# A nanobody against a helix-turn-helix domain protein

The surface covered by this nanobody lies mostly along a helical stretch near the C-terminus of its target, a helix-turn-helix domain protein from Pseudomonadota. It mixes charged side chains with exposed leucines and takes in a little of the N-terminal helix. All structures and binding effects described here were computed, and none was measured.

Target sequence: MSINIYFGRVVKQLRDTNRLSQEALAERADLNRTYLGEVERGVAIPSLATISKIATALNLPTSDLIARSERLLHDEKSRSELARVD

Starting nanobody: EVQLVESGGGQVETGGSLRLSCQASGSTFSRYLIAWFRQRPGKEREFVATIGSVILTTTYGSSVKGRFTISRDNAKSTVYLQMNSLKPEDTAVYYCYAKYFSTKSWGQGTQVTVSS

Residues are numbered sequentially along each chain, with no antibody numbering scheme. At the start, the nanobody's CDR2 lay against target L72, D75 and R79, its CDR3 reached from target E70 to L82, and its framework F37 and F47 met target L82. Each round mutated the parent sequence, meaning the best nanobody up to that point, and was compared with it.

## The CDRs along the helix

The first round tried A35L/T59Y/K99Y, and the modelled interface deteriorated sharply. In the parent, A35 (CDR1) had grazed target L82, T59 (CDR2) had hydrogen-bonded to target R79, and K99 (CDR3) had formed a hydrogen bond to target S78 and a salt bridge to E81. The variant could not be placed reliably on the target. Added bulk or lost polar contacts may have been responsible.

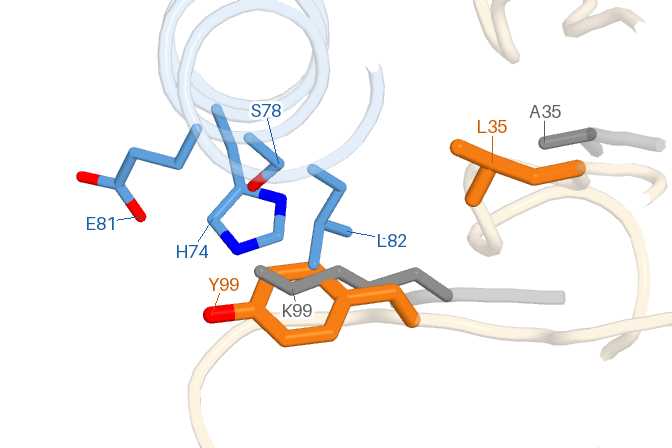
K99Y and A35L near target H74, S78, E81 and L82, with old side chains gray, new ones orange and target residues blue, as in all the close-ups. In every panel, a dashed line is a polar contact in that particular model; the text counts only contacts that most of the models share.

With R31L/T57A, the modelled interface improved, and this became the parent sequence. In CDR1, R31 had only brushed target R71, whereas leucine settled against it. Removing a positive charge beside an arginine, while offering a nonpolar surface to its long stem, plausibly helped. A57 in CDR2 kept the threonine's contact with target R79, and K99 lost its packing against target S78. Neither mutation was tested alone.

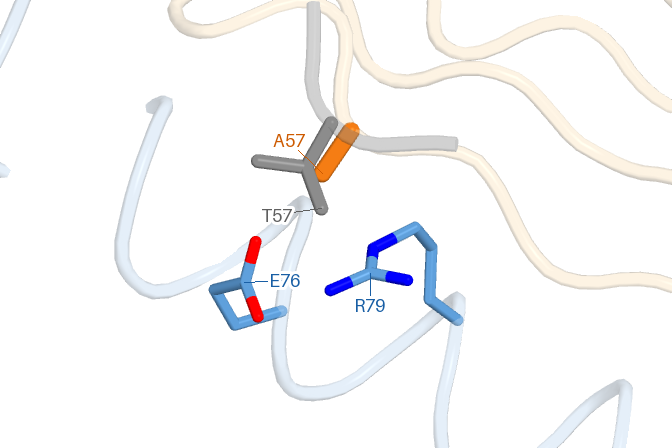
T57A beside target E76 and R79.

T50V/I55L, both in CDR2, was predicted to stabilize the complex and was carried forward. T50 had rested on target R79, and valine reached L82 as well. Replacing a hydroxyl with a methyl group would suit that leucine neighbour. At position 55, leucine kept the contact with target L72 and exchanged R9 for Q13. The gain could have come from either site.

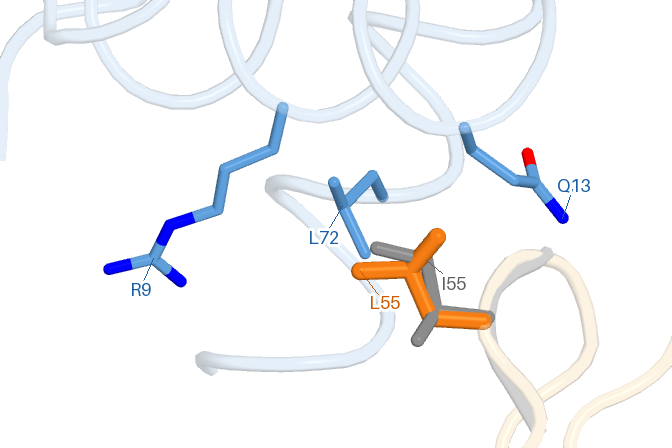
I55L among target R9, Q13 and L72.

## CDR3 and the contact with target L82

Y100H/F101A left the modelled interface essentially unchanged, so the parent was kept. Y100 had lain against target R71, which histidine only skimmed. F101 had covered target E70, R71 and H74, while alanine made no lasting contact. These CDR3 aromatics apparently contributed less than their contacts suggested.

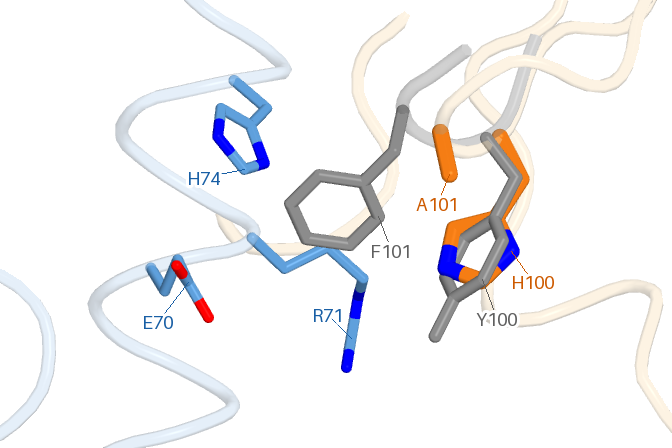
F101A and Y100H opposite target E70, R71 and H74.

The next round combined A35V/Y100H/F101A, and the modelled interface improved, giving a new parent sequence. Valine made firm contact with target L82, which alanine had scarcely reached. H100 rested on target R71, and A101 again had no steady partner. In the framework, S62 gained hydrogen bonds to target D86 and F47 left target A83. Because the CDR3 pair had been neutral, the gain points to A35V, probably through a snugger fit around L82.

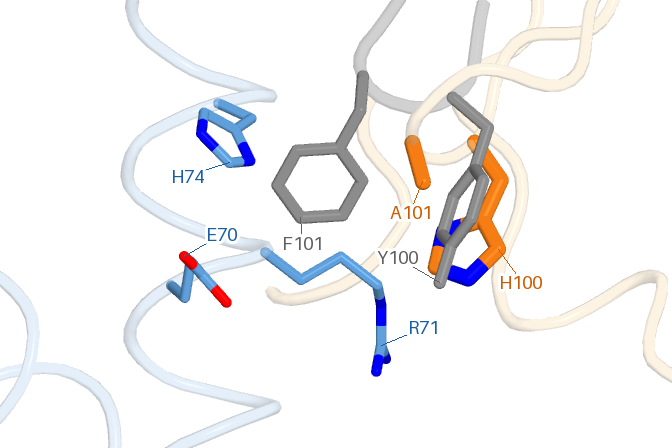
F101A and Y100H, here in the variant carrying A35V, with target E70, R71 and H74.

## Polar contacts with the middle of the helix

V50Y/T59D was predicted to destabilize the complex strongly. Tyrosine stayed on target R79 and hydrogen-bonded to the backbone of D75, but gave up valine's contact with L82. D59 touched target R79 without the threonine's hydrogen bond, despite its complementary charge. Nanobody F47 and Y97 gained contacts, while V35 lost target L82, A57 lost R79 and V54 lost its backbone hydrogen bond to D75. The large ring may have shifted the whole fit.

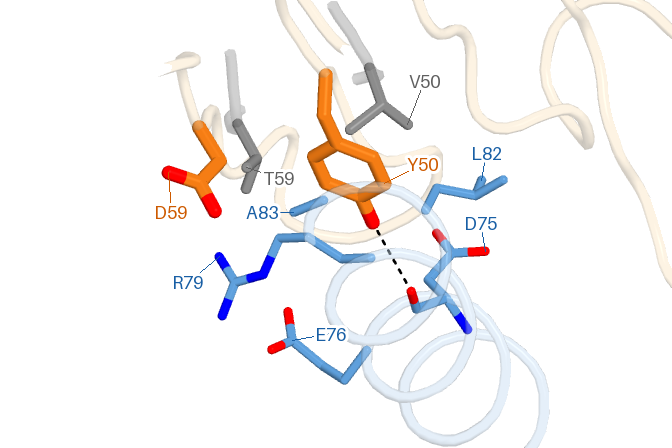
V50Y and T59D with target D75, E76, R79, L82 and A83.

After T59E/K99H, the modelled interface deteriorated severely. The parent's T59 and K99 had hydrogen-bonded to target R79 and S78, respectively, and the variant had no dependable binding position. Glutamate is longer than threonine and histidine shorter than lysine, so either could have spoiled the geometry.

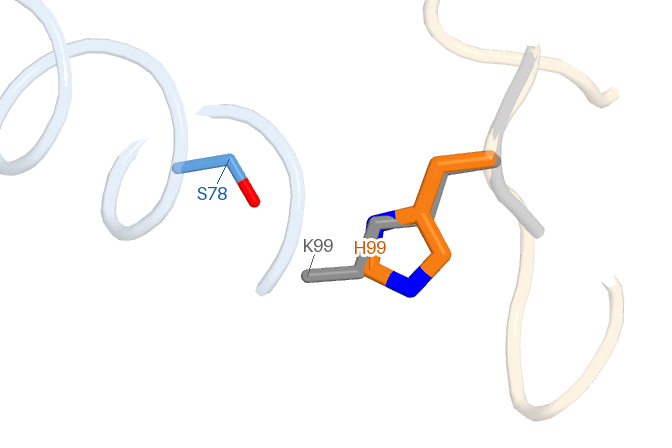
K99H near target S78, with the variant superimposed on the parent's pose.

L31Y/S53Y brought a large predicted destabilization. L31 had leaned on target R71, and S53 in CDR2 had hydrogen-bonded to both R71 and D75. The variant's placement was uncertain, but a tyrosine seems unlikely to fit where the small serine hydroxyl had approached the helix so closely.

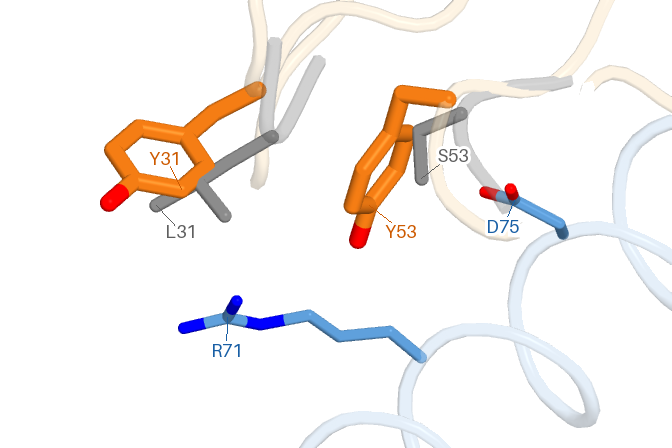
S53Y and L31Y beside target R71 and D75.

## CDR1 and CDR2 from target L72 to L82

For L33V/L55M, the modelled interface deteriorated greatly. L33 in CDR1 had lain across target D75 and S78, and L55 against target Q13 and L72. Valine has less reach than leucine and methionine is more flexible, but with no trustworthy pose for the variant, the cause remained unclear.

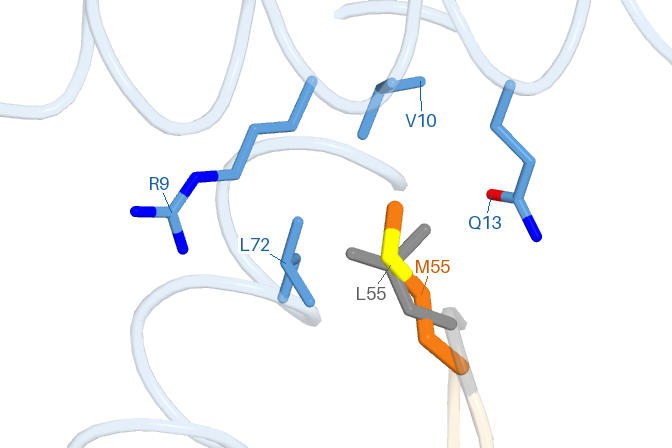
L55M among target R9, V10, Q13 and L72.

The complex was predicted to be far less stable with L33I/A57W/T58S. Besides L33's contacts with target D75 and S78, the parent had A57 against target R79 and a backbone hydrogen bond from T58 to that arginine. No clear docking arrangement emerged. Tryptophan was the biggest change in size, although even isoleucine could have disturbed the fit by moving the branch point.

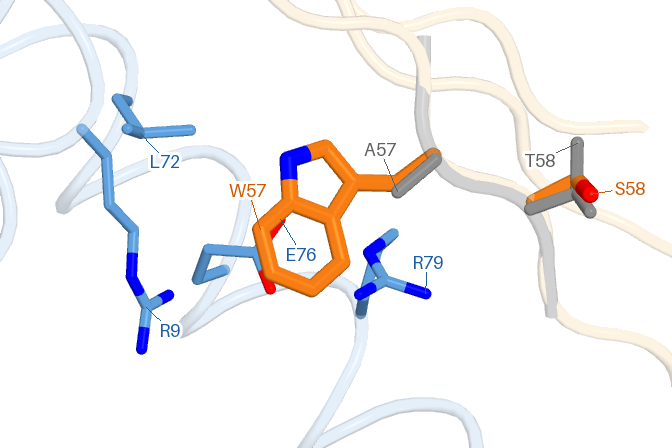
A57W and T58S near target R9, L72, E76 and R79, with the variant overlaid on the parent's pose.

L31V/V35L/G52F made the modelled interface deteriorate markedly. L31 had contacted target R71, V35 had contacted L82, and G52 in CDR2 had lain just within reach of D75 and R79. The variant found no settled position. Glycine's sparse contacts need not imply spare room, and a phenyl ring there may have collided with the helix.

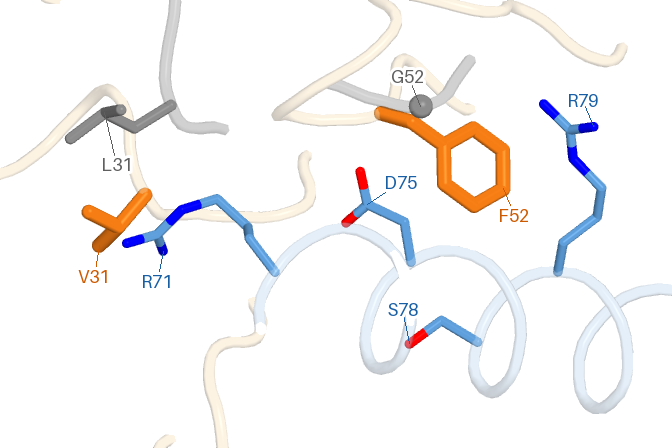
G52F and L31V with target R71, D75, S78 and R79.

L31Y/T59Q was also predicted to destabilize the complex substantially. Tyrosine kept leucine's contact with target R71, but nanobody S53 lost its hydrogen bond to that residue. Glutamine touched target A83 in place of threonine's hydrogen bond to R79. Either polar loss could have mattered. Since L31Y allowed a defined pose here, S53Y was the likelier reason that the earlier L31Y/S53Y variant lacked one.

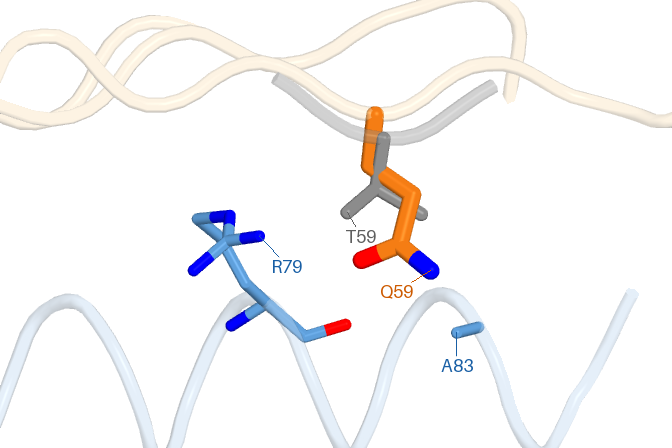
T59Q near target R79 and A83.

With V35Y/V50A came a steep deterioration of the modelled interface. Both valines had met target L82, and V50 had also touched R79. The variant could not be positioned with confidence. Enlarging one side chain while shrinking the other apparently failed to reproduce the fit of the valines.

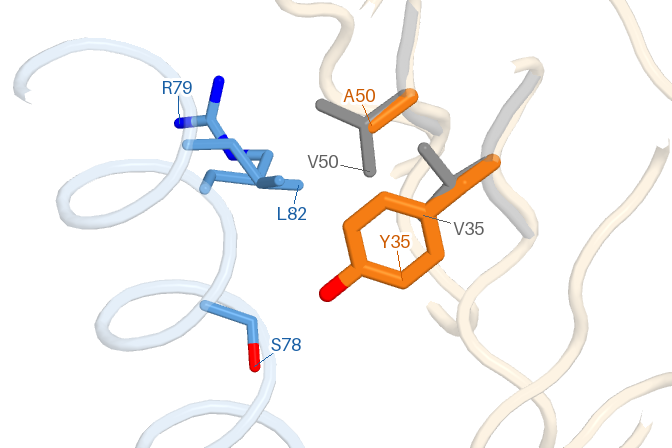
V35Y and V50A around target S78, R79 and L82, with the variant placed in the parent's pose.

L33Y/S53R was predicted to be strongly destabilizing. It replaced the leucine over target D75 and S78 and the serine bonded to R71 and D75, and left the binding position unresolved. Arginine could in principle pair with target D75, but it needs much more room and would bring a positive charge close to R71.

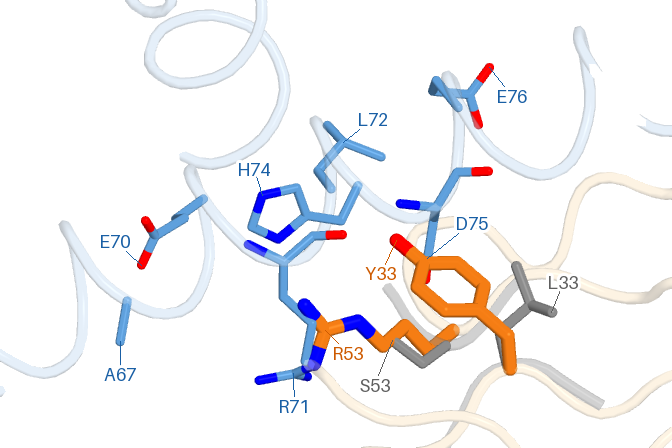
L33Y and S53R against target A67, E70, R71, L72, H74, D75 and E76, with the variant superimposed on the parent's pose.

The modelled interface deteriorated heavily with V50A/G52A/S53V. These mutations shortened the side chain touching target R79 and L82, added a methyl group near D75 and R79, and removed the hydroxyl serving R71 and D75. No reliable pose was obtained. Valine cannot make side-chain hydrogen bonds, which offers one explanation among several.

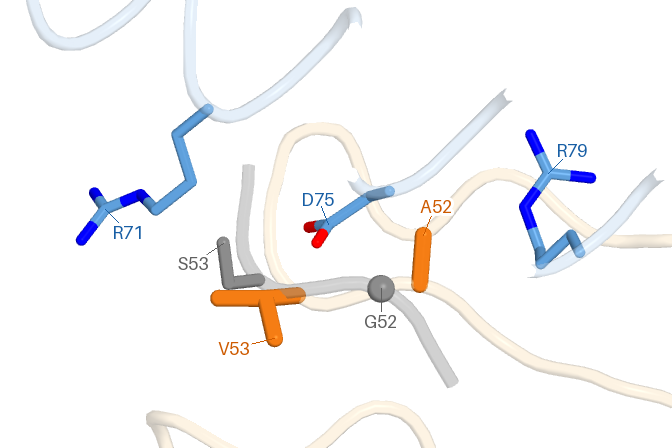
S53V and G52A near target R71, D75 and R79.

L31T/L33H/G52Y likewise caused a major predicted destabilization. The leucines that had contacted target R71, D75 and S78 became polar, and the glycine beside D75 and R79 became aromatic. The variant's orientation was uncertain, so lost nonpolar contact could not be distinguished from crowding.

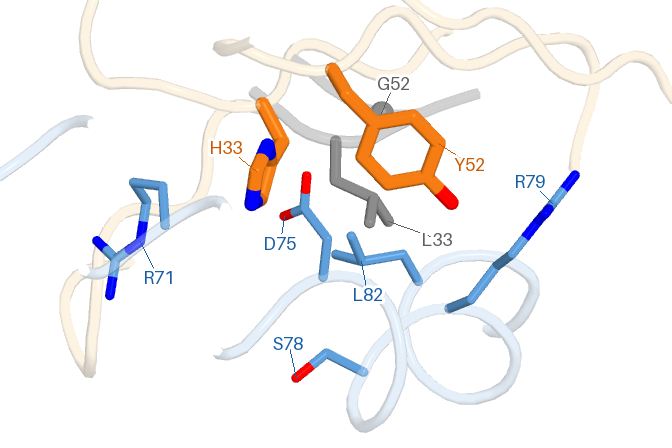
L31T's companion mutations, L33H and G52Y, with target R71, D75, S78, R79 and L82.

## The flanks at target R71 and R79

With S30A/T59R, the modelled interface deteriorated sharply. Position 30 in CDR1 only grazed target R71, whether serine or alanine. R59 touched target A83, but lost the hydrogen bond to R79 and put a like charge beside it. The contacts make T59R the more probable cause.

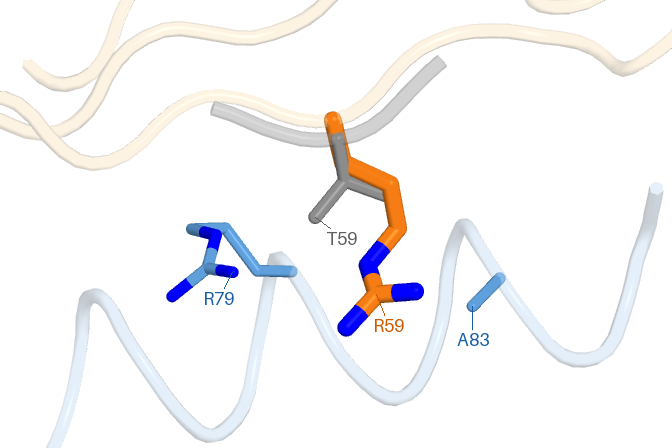
T59R beside target R79 and A83.

The reversions V35A/H100Y were predicted to destabilize the complex. Alanine again only just reached target L82, while tyrosine contacted R71 as histidine had, and nanobody F47 regained target A83. The result fitted the earlier inference that valine at position 35 supplied useful contact.

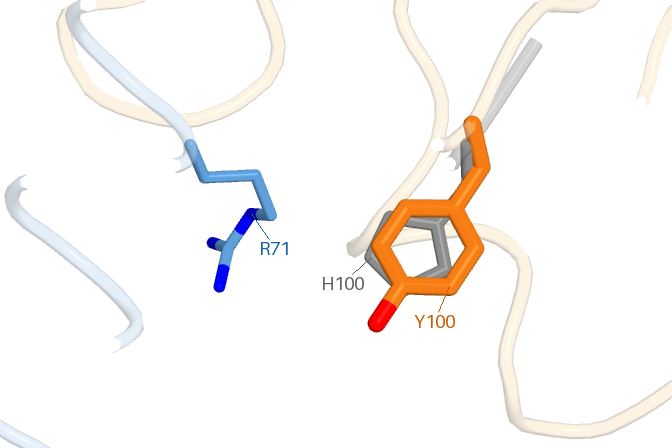
H100Y next to target R71.

On V50I/K99R, the modelled interface deteriorated. Isoleucine kept valine's contacts with target R79 and L82 and added S78, while arginine retained lysine's hydrogen bond to S78. The contacts do not explain the loss.

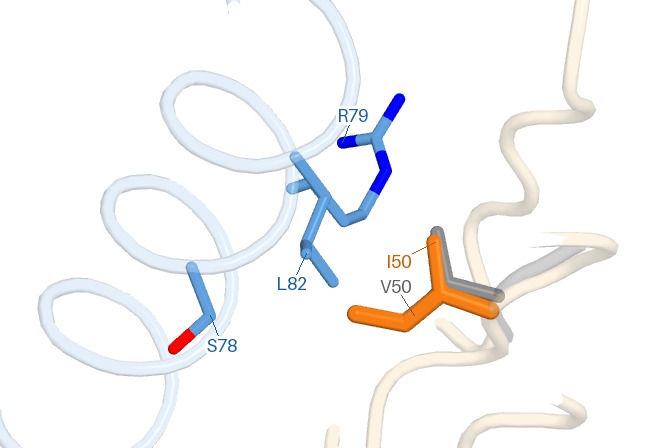
V50I with target S78, R79 and L82.

## What the target wants from a binder

The best design overall carried R31L/A35V/T50V/I55L/T57A/Y100H/F101A. It was predicted to bind far better than the starting nanobody, with a confidently modelled interface.

Final nanobody: EVQLVESGGGQVETGGSLRLSCQASGSTFSLYLIVWFRQRPGKEREFVAVIGSVLLATTYGSSVKGRFTISRDNAKSTVYLQMNSLKPEDTAVYYCYAKHASTKSWGQGTQVTVSS

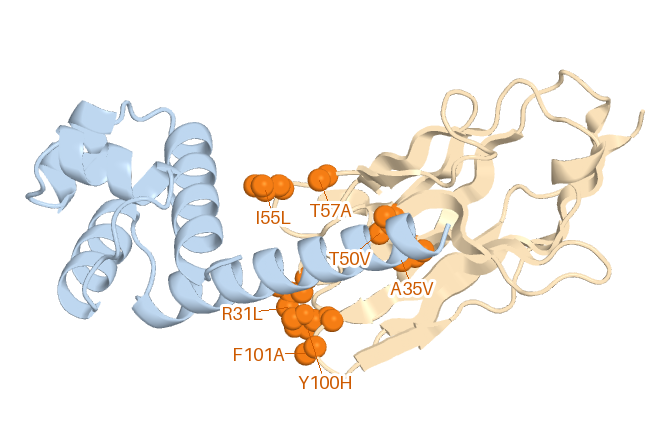
The final complex, with the target pale blue, the nanobody pale orange and side chains that differ from the start shown as orange spheres.

The predictions favor compact nonpolar side chains around target L82: valines at nanobody positions 35 and 50, alongside framework F37 and F47. The evidence was most direct for V35. They also favor leucines at 31 against target R71, at 33 over D75 and S78, and at 55 against Q13 and L72, with V54 nearby and a small residue at 57.

The favored polar contacts were nanobody S53 to target R71 and D75, T59 to R79, K99 to S78 and S62 to D86, supported by backbone hydrogen bonds from CDR2. The aromatics at nanobody positions 100 and 101 appeared dispensable.

The predictions argue against bulky residues at 35, 50, 52 and 53, against positive charge beside the target's arginines, and against replacing T59, even with an acid. Because mutations always came in groups, most of these preferences remain inferences about individual positions.